# Shaping a nanobody against BarA

How does a protein grip a surface where greasy side chains sit among acids, amides and exposed backbone? Covering the nonpolar groups is favorable, but a polar group pulled away from water usually needs a new partner. This site on BarA, from Oscillatoriaceae, poses that problem to a nanobody. Nothing here has been measured at the bench: every structure and every effect on binding is a computed prediction.

The target sequence: MSNSTELPISDVVVPQTETEKQLAEIWKDVLSVETISIEDRFMDIGGNSINLVEVVNQVTEKMGVSIKARWFFDKHKSTIAELSKEIDAVREQTH

The starting nanobody: DVQLVESGGGLVQPGGSLRLSCAASGFTVRDNSVGWFRQAPGKEREFIGAISAKSGKTYYEVSEKGRFTISRDNSKNTLYLQMNSLRPEDTAVYYCAANRKRKNGGTKEYWGQGTLVTVSS

Here is the predicted structure of the unmutated complex.
Amino acid sequence: MSNSTELPISDVVVPQTETEKQLAEIWKDVLSVETISIEDRFMDIGGNSINLVEVVNQVTEKMGVSIKARWFFDKHKSTIAELSKEIDAVREQTH
Amino acid sequence: DVQLVESGGGLVQPGGSLRLSCAASGFTVRDNSVGWFRQAPGKEREFIGAISAKSGKTYYEVSEKGRFTISRDNSKNTLYLQMNSLRPEDTAVYYCAANRKRKNGGTKEYWGQGTLVTVSS
């Protein structure tokens, strides 16, 4: 991803899908930032094990989906864009 | 002036129980995400679990499988870790930590100095 090799101040890729929009609002609140790119990695923009718990809980509360904390340490699932795809896939498979 | 002070560590026999406390000052545990970590000799610091600020819901590292319970008492501004069925591999320094929003944006982690738990017969 173009943004992963640069300093955190990069071009903002705005949320496109409803899932991405919901995740962006949760991350902005939890990380206390005004702007966020859906291509930012959680751990690169102030994420840690403690505030990750808040994200997991808010996703459950506001989006009705149970997500795994370990996804935030996976370089293919730790952006809003990738996490949104995982959430959408889980919703299609959830009973 | 943010402080976190752990207490309640000590020597305990295998199979025993211990309750750790983390007294917070300079912020409220109700309004901030707080959690527990541990570091065994020669190992990296390990996340145990945390309690979310607003909902009060808890999250645990899967490998602990119900032996540890995190709770808080908002009136005492204190976080707790109840540890049951202790094993020698639980020997570690236990830390509490908080993640707080900064006034000018972003967040900051605050850590206590830790309390030693030794599980040995």
């Amino acid at each position: 991803m173009s943004n992963s090799t640069e300093l955190p101040i990069s071009d903002v890729v705005v949320p496109q899908t409803e899932t991405e929009k919901q995740l962006a609002e949760i991350w902005k609140d939890v990380l206390s930032v005004e702007t966020i790119s859906i291509e930012d990695r959680f751990m690169d923009i102030g994420g840690n094990s403690i505030n990750l718990v808040e994200v997991v809980n808010q996703v459950t509360e506001k989006m009705g989906v149970s997500i795994k904390a370990r996804w935030f340490f996976d370089k293919h699932k730790s952006t809003i864009a990738e996490l949104s795809k995982e959430i959408d896939a889980v919703r299609e498979q959830t009973h | 002036d943010v402080q976190l002070v752990e207490s309640g560590g000590g020597l305990v026999q295998p199979g025993g129980s211990l309750r750790l406390s983390c007294a917070a000052s300079g912020f409220t545990v109700r309004d901030n995400s707080v959690g527990w970590f541990r570091q065994a000799p020669g190992k990296e610091r390990e996340f145990i679990g945390a309690i979310s600020a607003k909902s009060g819901k808890t999250y645990y590292e899967v490998s602990e499988k119900g032996r540890f319970t995190i709770s808080r008492d908002n009136s005492k501004n204190t976080l707790y870790l109840q540890m049951n069925s202790l094993r020698p591999e639980d020997t570690a320094v236990y830390y509490c930590a908080a993640n707080r929003k900064r006034k000018n944006g972003g967040t900051k982690e605050y850590w206590g100095q830790g309390t030693l738990v030794t599980v040995s017969s």

Residues are numbered sequentially along each chain, without an antibody numbering scheme. The binder meets BarA with its framework and its three variable loops, CDR1, CDR2 and CDR3. Every edit is made to the binder, starting from the best version so far, which we call the working design.

## 1. Lys101 to Gln and Glu109 to Ser

In CDR3, Lys101 forms a salt bridge with target Asp29, hydrogen-bonds to its backbone and rests against target Ser32. Glu109 lies against target Asn48 and hydrogen-bonds to it. If the binder carried Gln101 and Ser109, would its binding get stronger?

No, it is predicted to weaken sharply, and no reliable bound arrangement emerges. Losing those polar interactions is a plausible cause, but neither edit can be blamed alone. We keep the starting design.

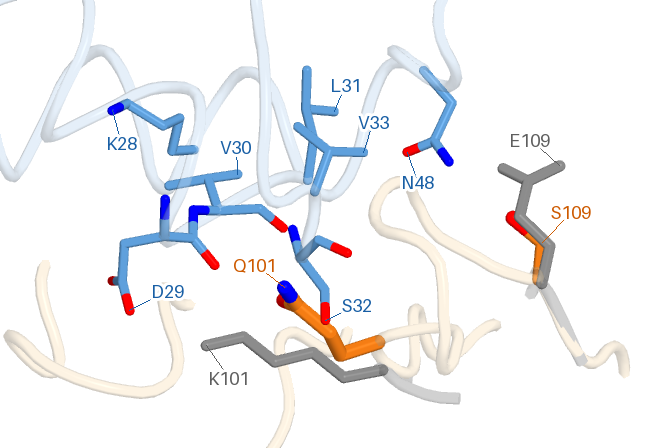
Lys101 to Gln and Glu109 to Ser are overlaid on the earlier pose near target Asp29, Ser32 and Asn48, with old side chains gray, new ones orange and target residues blue. Dashes in these pictures mark polar contacts in a single prediction; a bond that most other predictions lack is treated as absent in the text.

## 2. Ser52 to Val

Ser52, in CDR2, touches target Asn57 and hydrogen-bonds to it. How would valine change the interaction?

It is predicted to strengthen it, and Val52 enters the working design. The hydrogen bond goes, while contact with Asn57 remains. An exposed hydrogen bond competes with water, so a little more nonpolar surface may be worth more here.

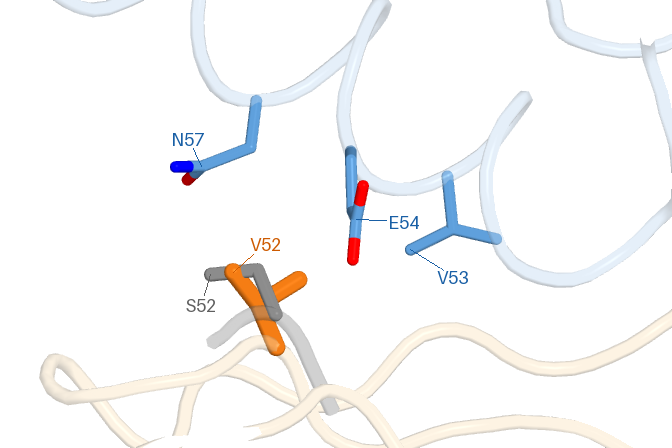
Ser52 to Val is shown beside target Val53, Glu54 and Asn57.

## 3. Gly106 to Glu

Gly106, in CDR3, makes a backbone-to-backbone hydrogen bond with target Ser32. Is glutamate likely to make the binder stickier?

No, the prediction is far less sticky, with no dependable placement on the target. Glycine allows close approaches and backbone angles that other residues resist, and this loop may need that freedom. Gly106 stays.

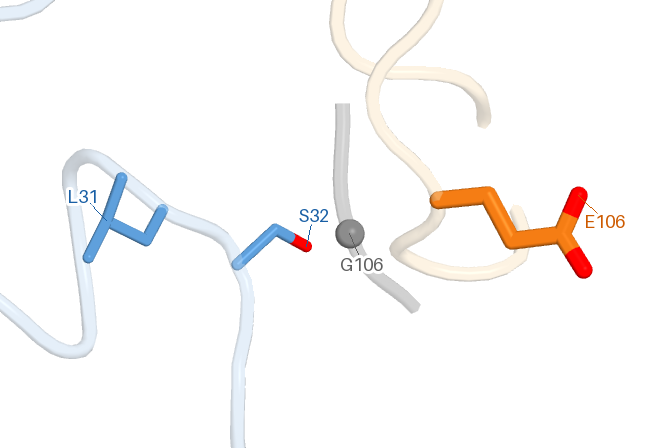
Gly106 to Glu is superimposed on the earlier pose beside target Leu31 and Ser32.

## 4. Val34 to Met

Val34, in CDR1, only grazes target Ile50. With methionine here, would binding get stronger?

Yes, modelled binding improves, and we carry Met34 forward. Yet methionine also just grazes Ile50, so the target contacts do not explain the gain.

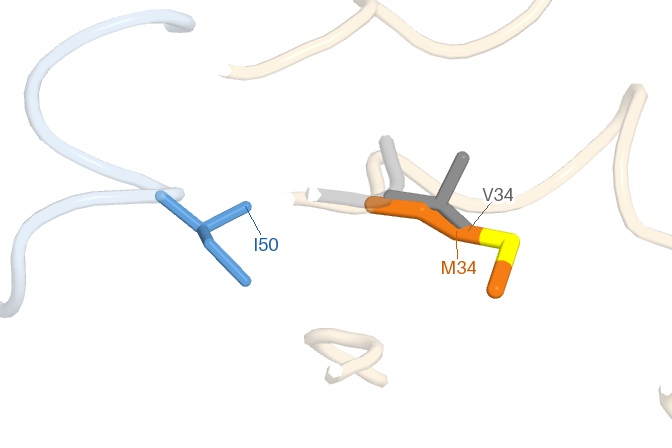
Val34 to Met appears with target Ile50.

## 5. Gly105 to His

Gly105, in CDR3, has only marginal contact with target Ser32. What would histidine do to the interaction?

The prediction shows little change. His105 pairs its backbone with that of Ser32, binder Arg102 and Asn104 gain backbone hydrogen bonds to the same serine, and binder Lys101 reaches target Val30. Perhaps the cost of arranging the loop offsets these additions. The working design keeps glycine.

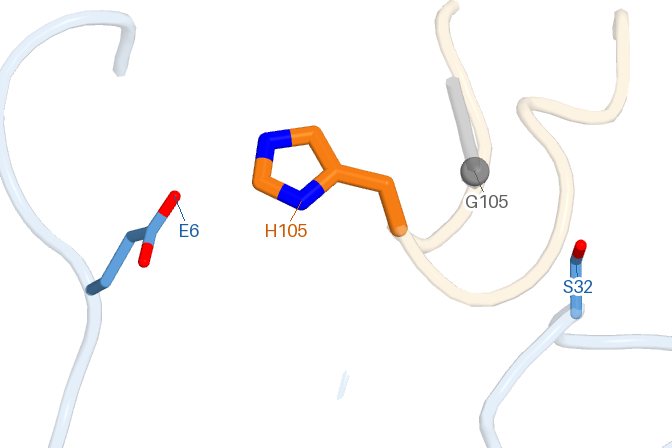
Gly105 to His is drawn with target Glu6 and Ser32.

## 6. Thr107 to Arg

Thr107, also in CDR3, sits against target Leu31. Should we expect arginine to make the binder stickier?

No, computed binding is much weaker, so threonine remains. Arg107 hydrogen-bonds to the backbone of target Val30 but gives up the contact with Leu31. A compact, branched side chain probably fits beside that leucine better than a long, charged one.

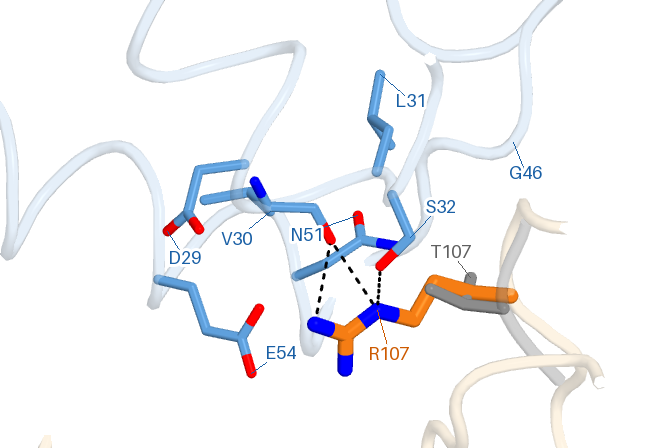
Thr107 to Arg is shown among target residues including Val30, Leu31 and Ser32.

## 7. Gly35 to Ser

Gly35, in CDR1, lies just within reach of target Ile50. If the binder carried serine instead, would it hold more tightly?

No, its predicted hold is far weaker, and the complex cannot be placed with confidence. Even a small side chain may crowd Ile50 or disturb the binder's own packing. We retain Gly35.

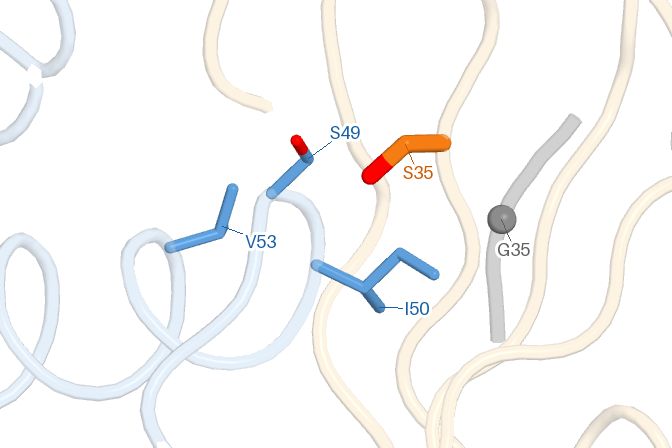
Gly35 to Ser appears near target Ser49, Ile50 and Val53.

## 8. Asn99 to Val

In the working design, Asn99 of CDR3 hydrogen-bonds to target Asn48 and leans on target Ile50. How would valine alter the interaction?

It is expected to leave it about the same, so Asn99 stays. Valine keeps the Ile50 contact without the hydrogen bond, suggesting either that the bond adds little or that nonpolar packing makes up for it.

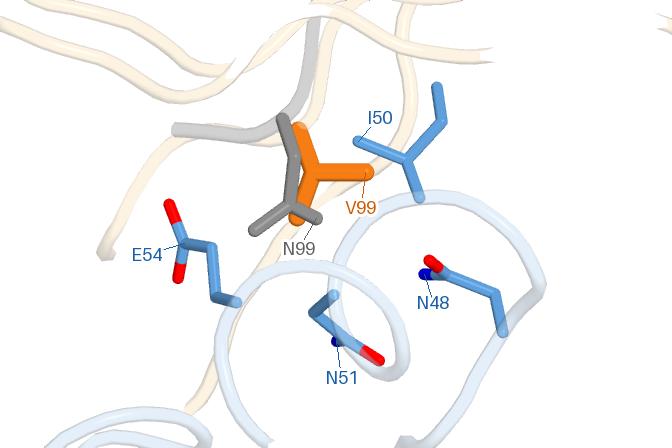
Asn99 to Val is shown with target Asn48, Ile50, Asn51 and Glu54.

## 9. Asn99 to Phe

Consider the same asparagine, against target Asn48 and Ile50. Is phenylalanine likely to give a stickier binder?

No, it is predicted to be much less sticky, with no convincing bound structure, and we set it aside. Since valine is tolerated, the likely trouble is the size of the ring, more than the loss of polarity.

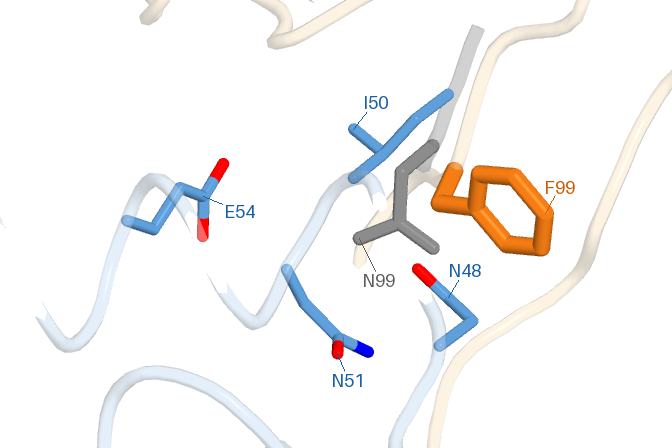
Asn99 to Phe is drawn beside target Asn48, Ile50, Asn51 and Glu54.

## 10. Ser33 to Ile

Ser33, in CDR1, touches target Glu54 and hydrogen-bonds to it. Would binding strengthen with isoleucine in its place?

No, modelled binding falls steeply, and Ser33 stays. Isoleucine contacts target Ile50, Val53 and Glu54. Binder Ala97 gains contact with target Ile50 and binder Asn99 with target Asn51, while binder Phe47 leaves target Ser49. The added packing probably cannot repay covering the charge of Glu54 while removing its hydrogen-bond partner.

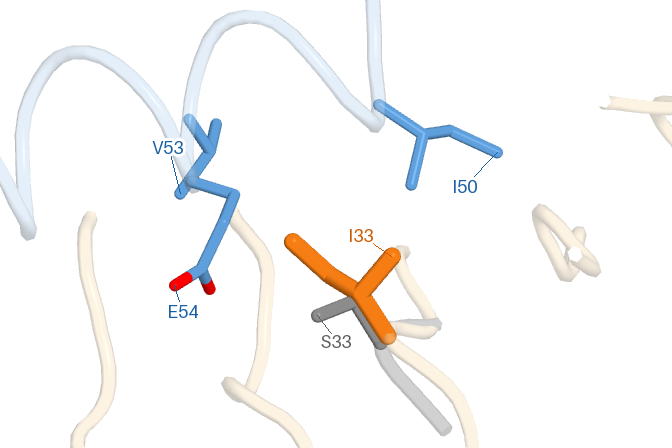
Ser33 to Ile appears with target Ile50, Val53 and Glu54.

## 11. Val52 to Ile

Back in CDR2, Val52 rests on target Asn57. How would the slightly larger isoleucine change the interaction?

By prediction, hardly at all. Ile52 reaches target Val53 as well as Asn57, so there seems to be room for the extra carbon but little reward for it. We continue with valine.

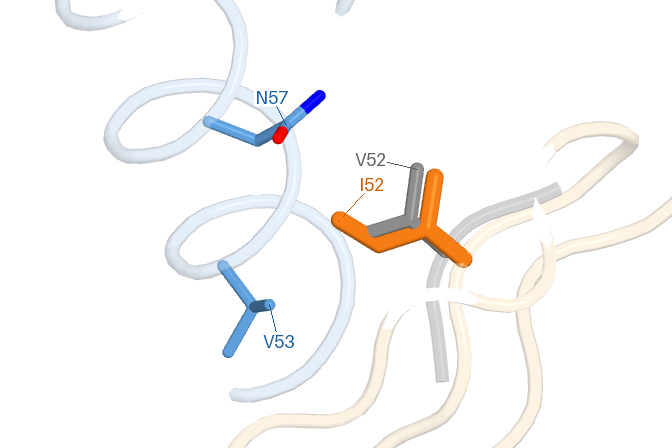
Val52 to Ile is shown next to target Val53 and Asn57.

## 12. Lys57 to Phe and Glu109 to Met

Binder Lys57, in CDR2, scarcely meets target Asn57. Glu109, in CDR3, now simply lies against target Asn48. Are Phe57 and Met109 together likely to make the binder stickier?

Yes, it is predicted to be stickier, and both join the working design. Phe57 covers target Val53, Val56 and Asn57, while Met109 touches target Asn48 and Ile50. Binder Val52 also gains contact with target Val53 and Glu54, and binder Ser55 hydrogen-bonds to target Asn57. Trading charges for nonpolar groups plausibly suits this greasy helical face, though we cannot divide the credit between the edits.

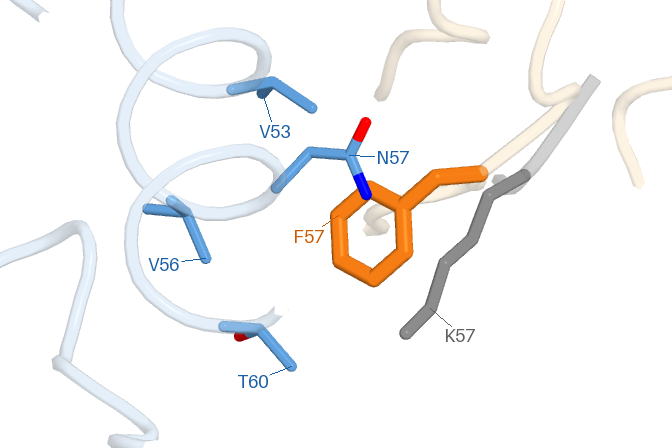
Lys57 to Phe is drawn with target Val53, Val56, Asn57 and Thr60.

## 13. Gly105 to Gln

Gly105 in CDR3 still only brushes target Ser32. If it became glutamine, would binding get stronger?

No, computed binding stays about the same, and glycine is retained. As with histidine, binder residues 102, 104 and 105 gain backbone hydrogen bonds to Ser32, and binder Lys101 meets target Val30. Such different side chains giving the same pattern suggests a backbone adjustment with no net benefit.

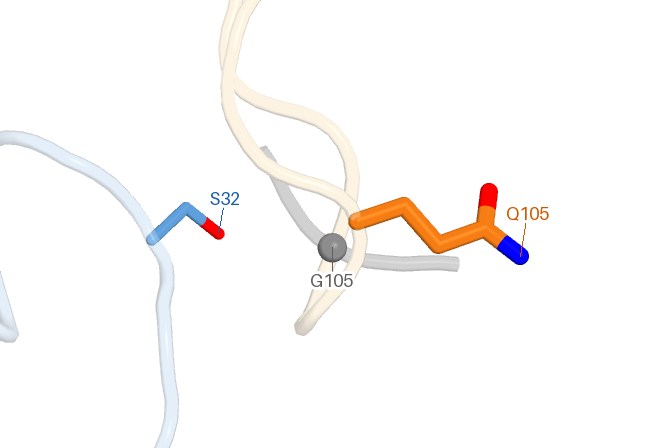
Gly105 to Gln appears beside target Ser32.

## 14. Ser33 to Lys

Ser33 in CDR1 remains hydrogen-bonded to the acidic target Glu54. How would a positively charged lysine affect the interaction?

It is predicted to weaken it greatly, leaving no trustworthy pose, so serine stays. Opposite charges help only when the geometry lets them pair. Taken with isoleucine, this suggests a tight space suited to a short hydrogen-bond donor.

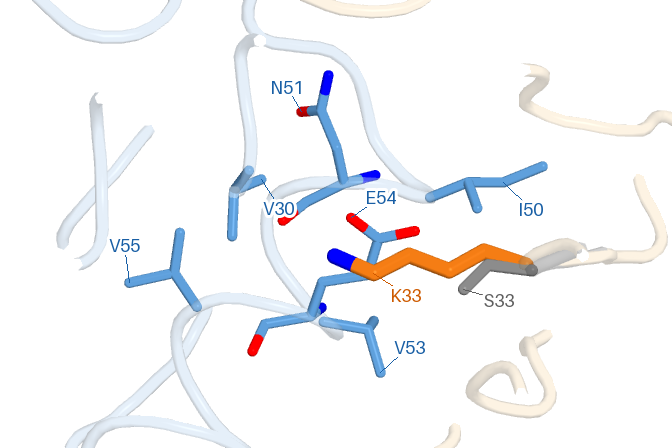
Ser33 to Lys is overlaid on the earlier pose near target Ile50, Asn51, Val53 and Glu54.

## 15. Gly106 to Leu

Gly106 in CDR3 still pairs with the backbone of target Ser32. Is leucine likely to add stickiness?

No, the binder is expected to be less sticky, and we keep glycine. Leu106 makes no lasting target contact, binder Thr107 leaves target Leu31, and binder Ser55 loses its hydrogen bond to target Asn57. Leucine and glutamate both fare badly, which points to a need for glycine itself, with charge perhaps adding to the penalty.

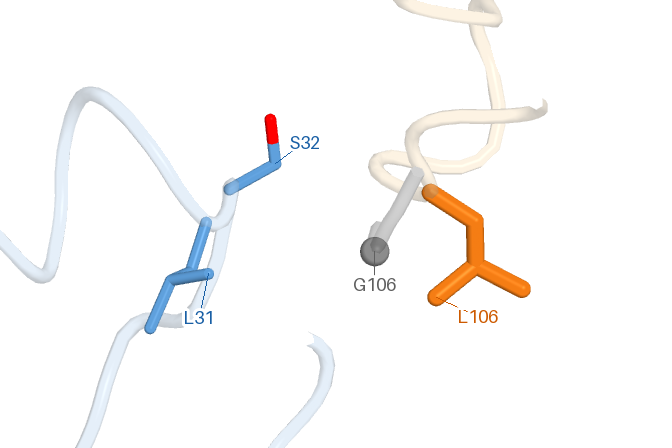
Gly106 to Leu is shown with target Leu31 and Ser32.

## 16. Phe57 to Leu

Binder Phe57, in CDR2, spans target Val53, Val56 and Asn57. With leucine there, would binding get stronger?

No, it is predicted to weaken, so Phe57 stays. Leucine only skims target Asn57 and Glu61, and binder Val52 loses its contacts with target Val53, Glu54 and Asn57. The broad ring seems both to cover the helix and to support neighboring packing in a way leucine cannot.

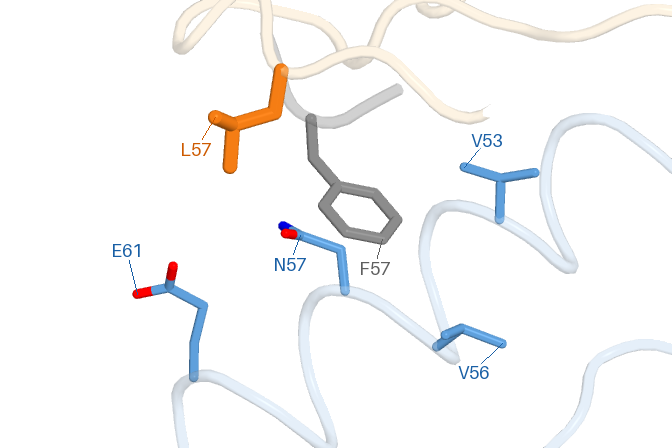
Phe57 to Leu is drawn beside target Val53, Val56, Asn57 and Glu61.

## What BarA wants from a binder

The best overall is design 12, which carries Val34 to Met, Ser52 to Val, Lys57 to Phe and Glu109 to Met. Its predicted binding is far better than that of the starting nanobody, and its interface is modelled with confidence.

Its sequence: DVQLVESGGGLVQPGGSLRLSCAASGFTVRDNSMGWFRQAPGKEREFIGAIVAKSGFTYYEVSEKGRFTISRDNSKNTLYLQMNSLRPEDTAVYYCAANRKRKNGGTKMYWGQGTLVTVSS

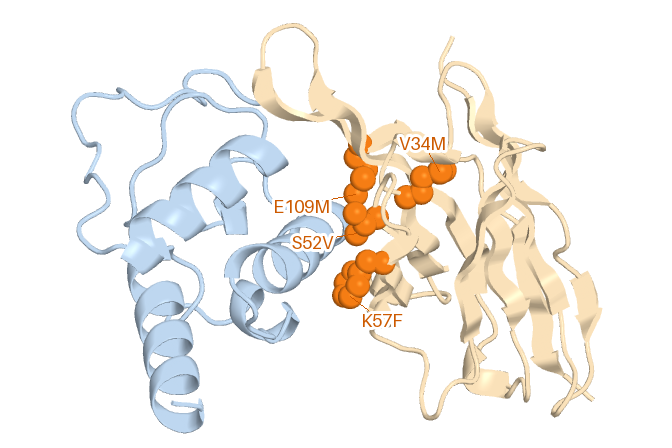
The whole final complex shows the target in pale blue and the binder in pale orange, with side chains that differ from the start as orange spheres.

The predictions favor nonpolar cover over the target helix around Ile50, Val53 and Val56. Binder Phe37, Phe47, Ala50 and Tyr59 supply it, along with valine or isoleucine at 52 and an aromatic ring at 57. Met109 adds contact, though its separate worth is untested, and Met34 is favored for reasons the contacts do not reveal.

They also favor well-placed partners for the polar groups. Binder Ser33 meets target Glu54, binder Ser55 meets target Asn57, and binder Gly106 pairs with the backbone of target Ser32, next to the compact Thr107 on target Leu31. Binder Lys101 pairs with target Asp29, although it is never edited alone. Binder position 99 accepts a modest side chain, either asparagine or valine.

What should we avoid in the binder? The predictions argue against replacing Gly35 or Gly106, adding bulk at 33 or 99, placing arginine at 107, and trading the ring at 57 for leucine. Extra contacts alone, as at position 105, bring no assurance of stronger predicted binding.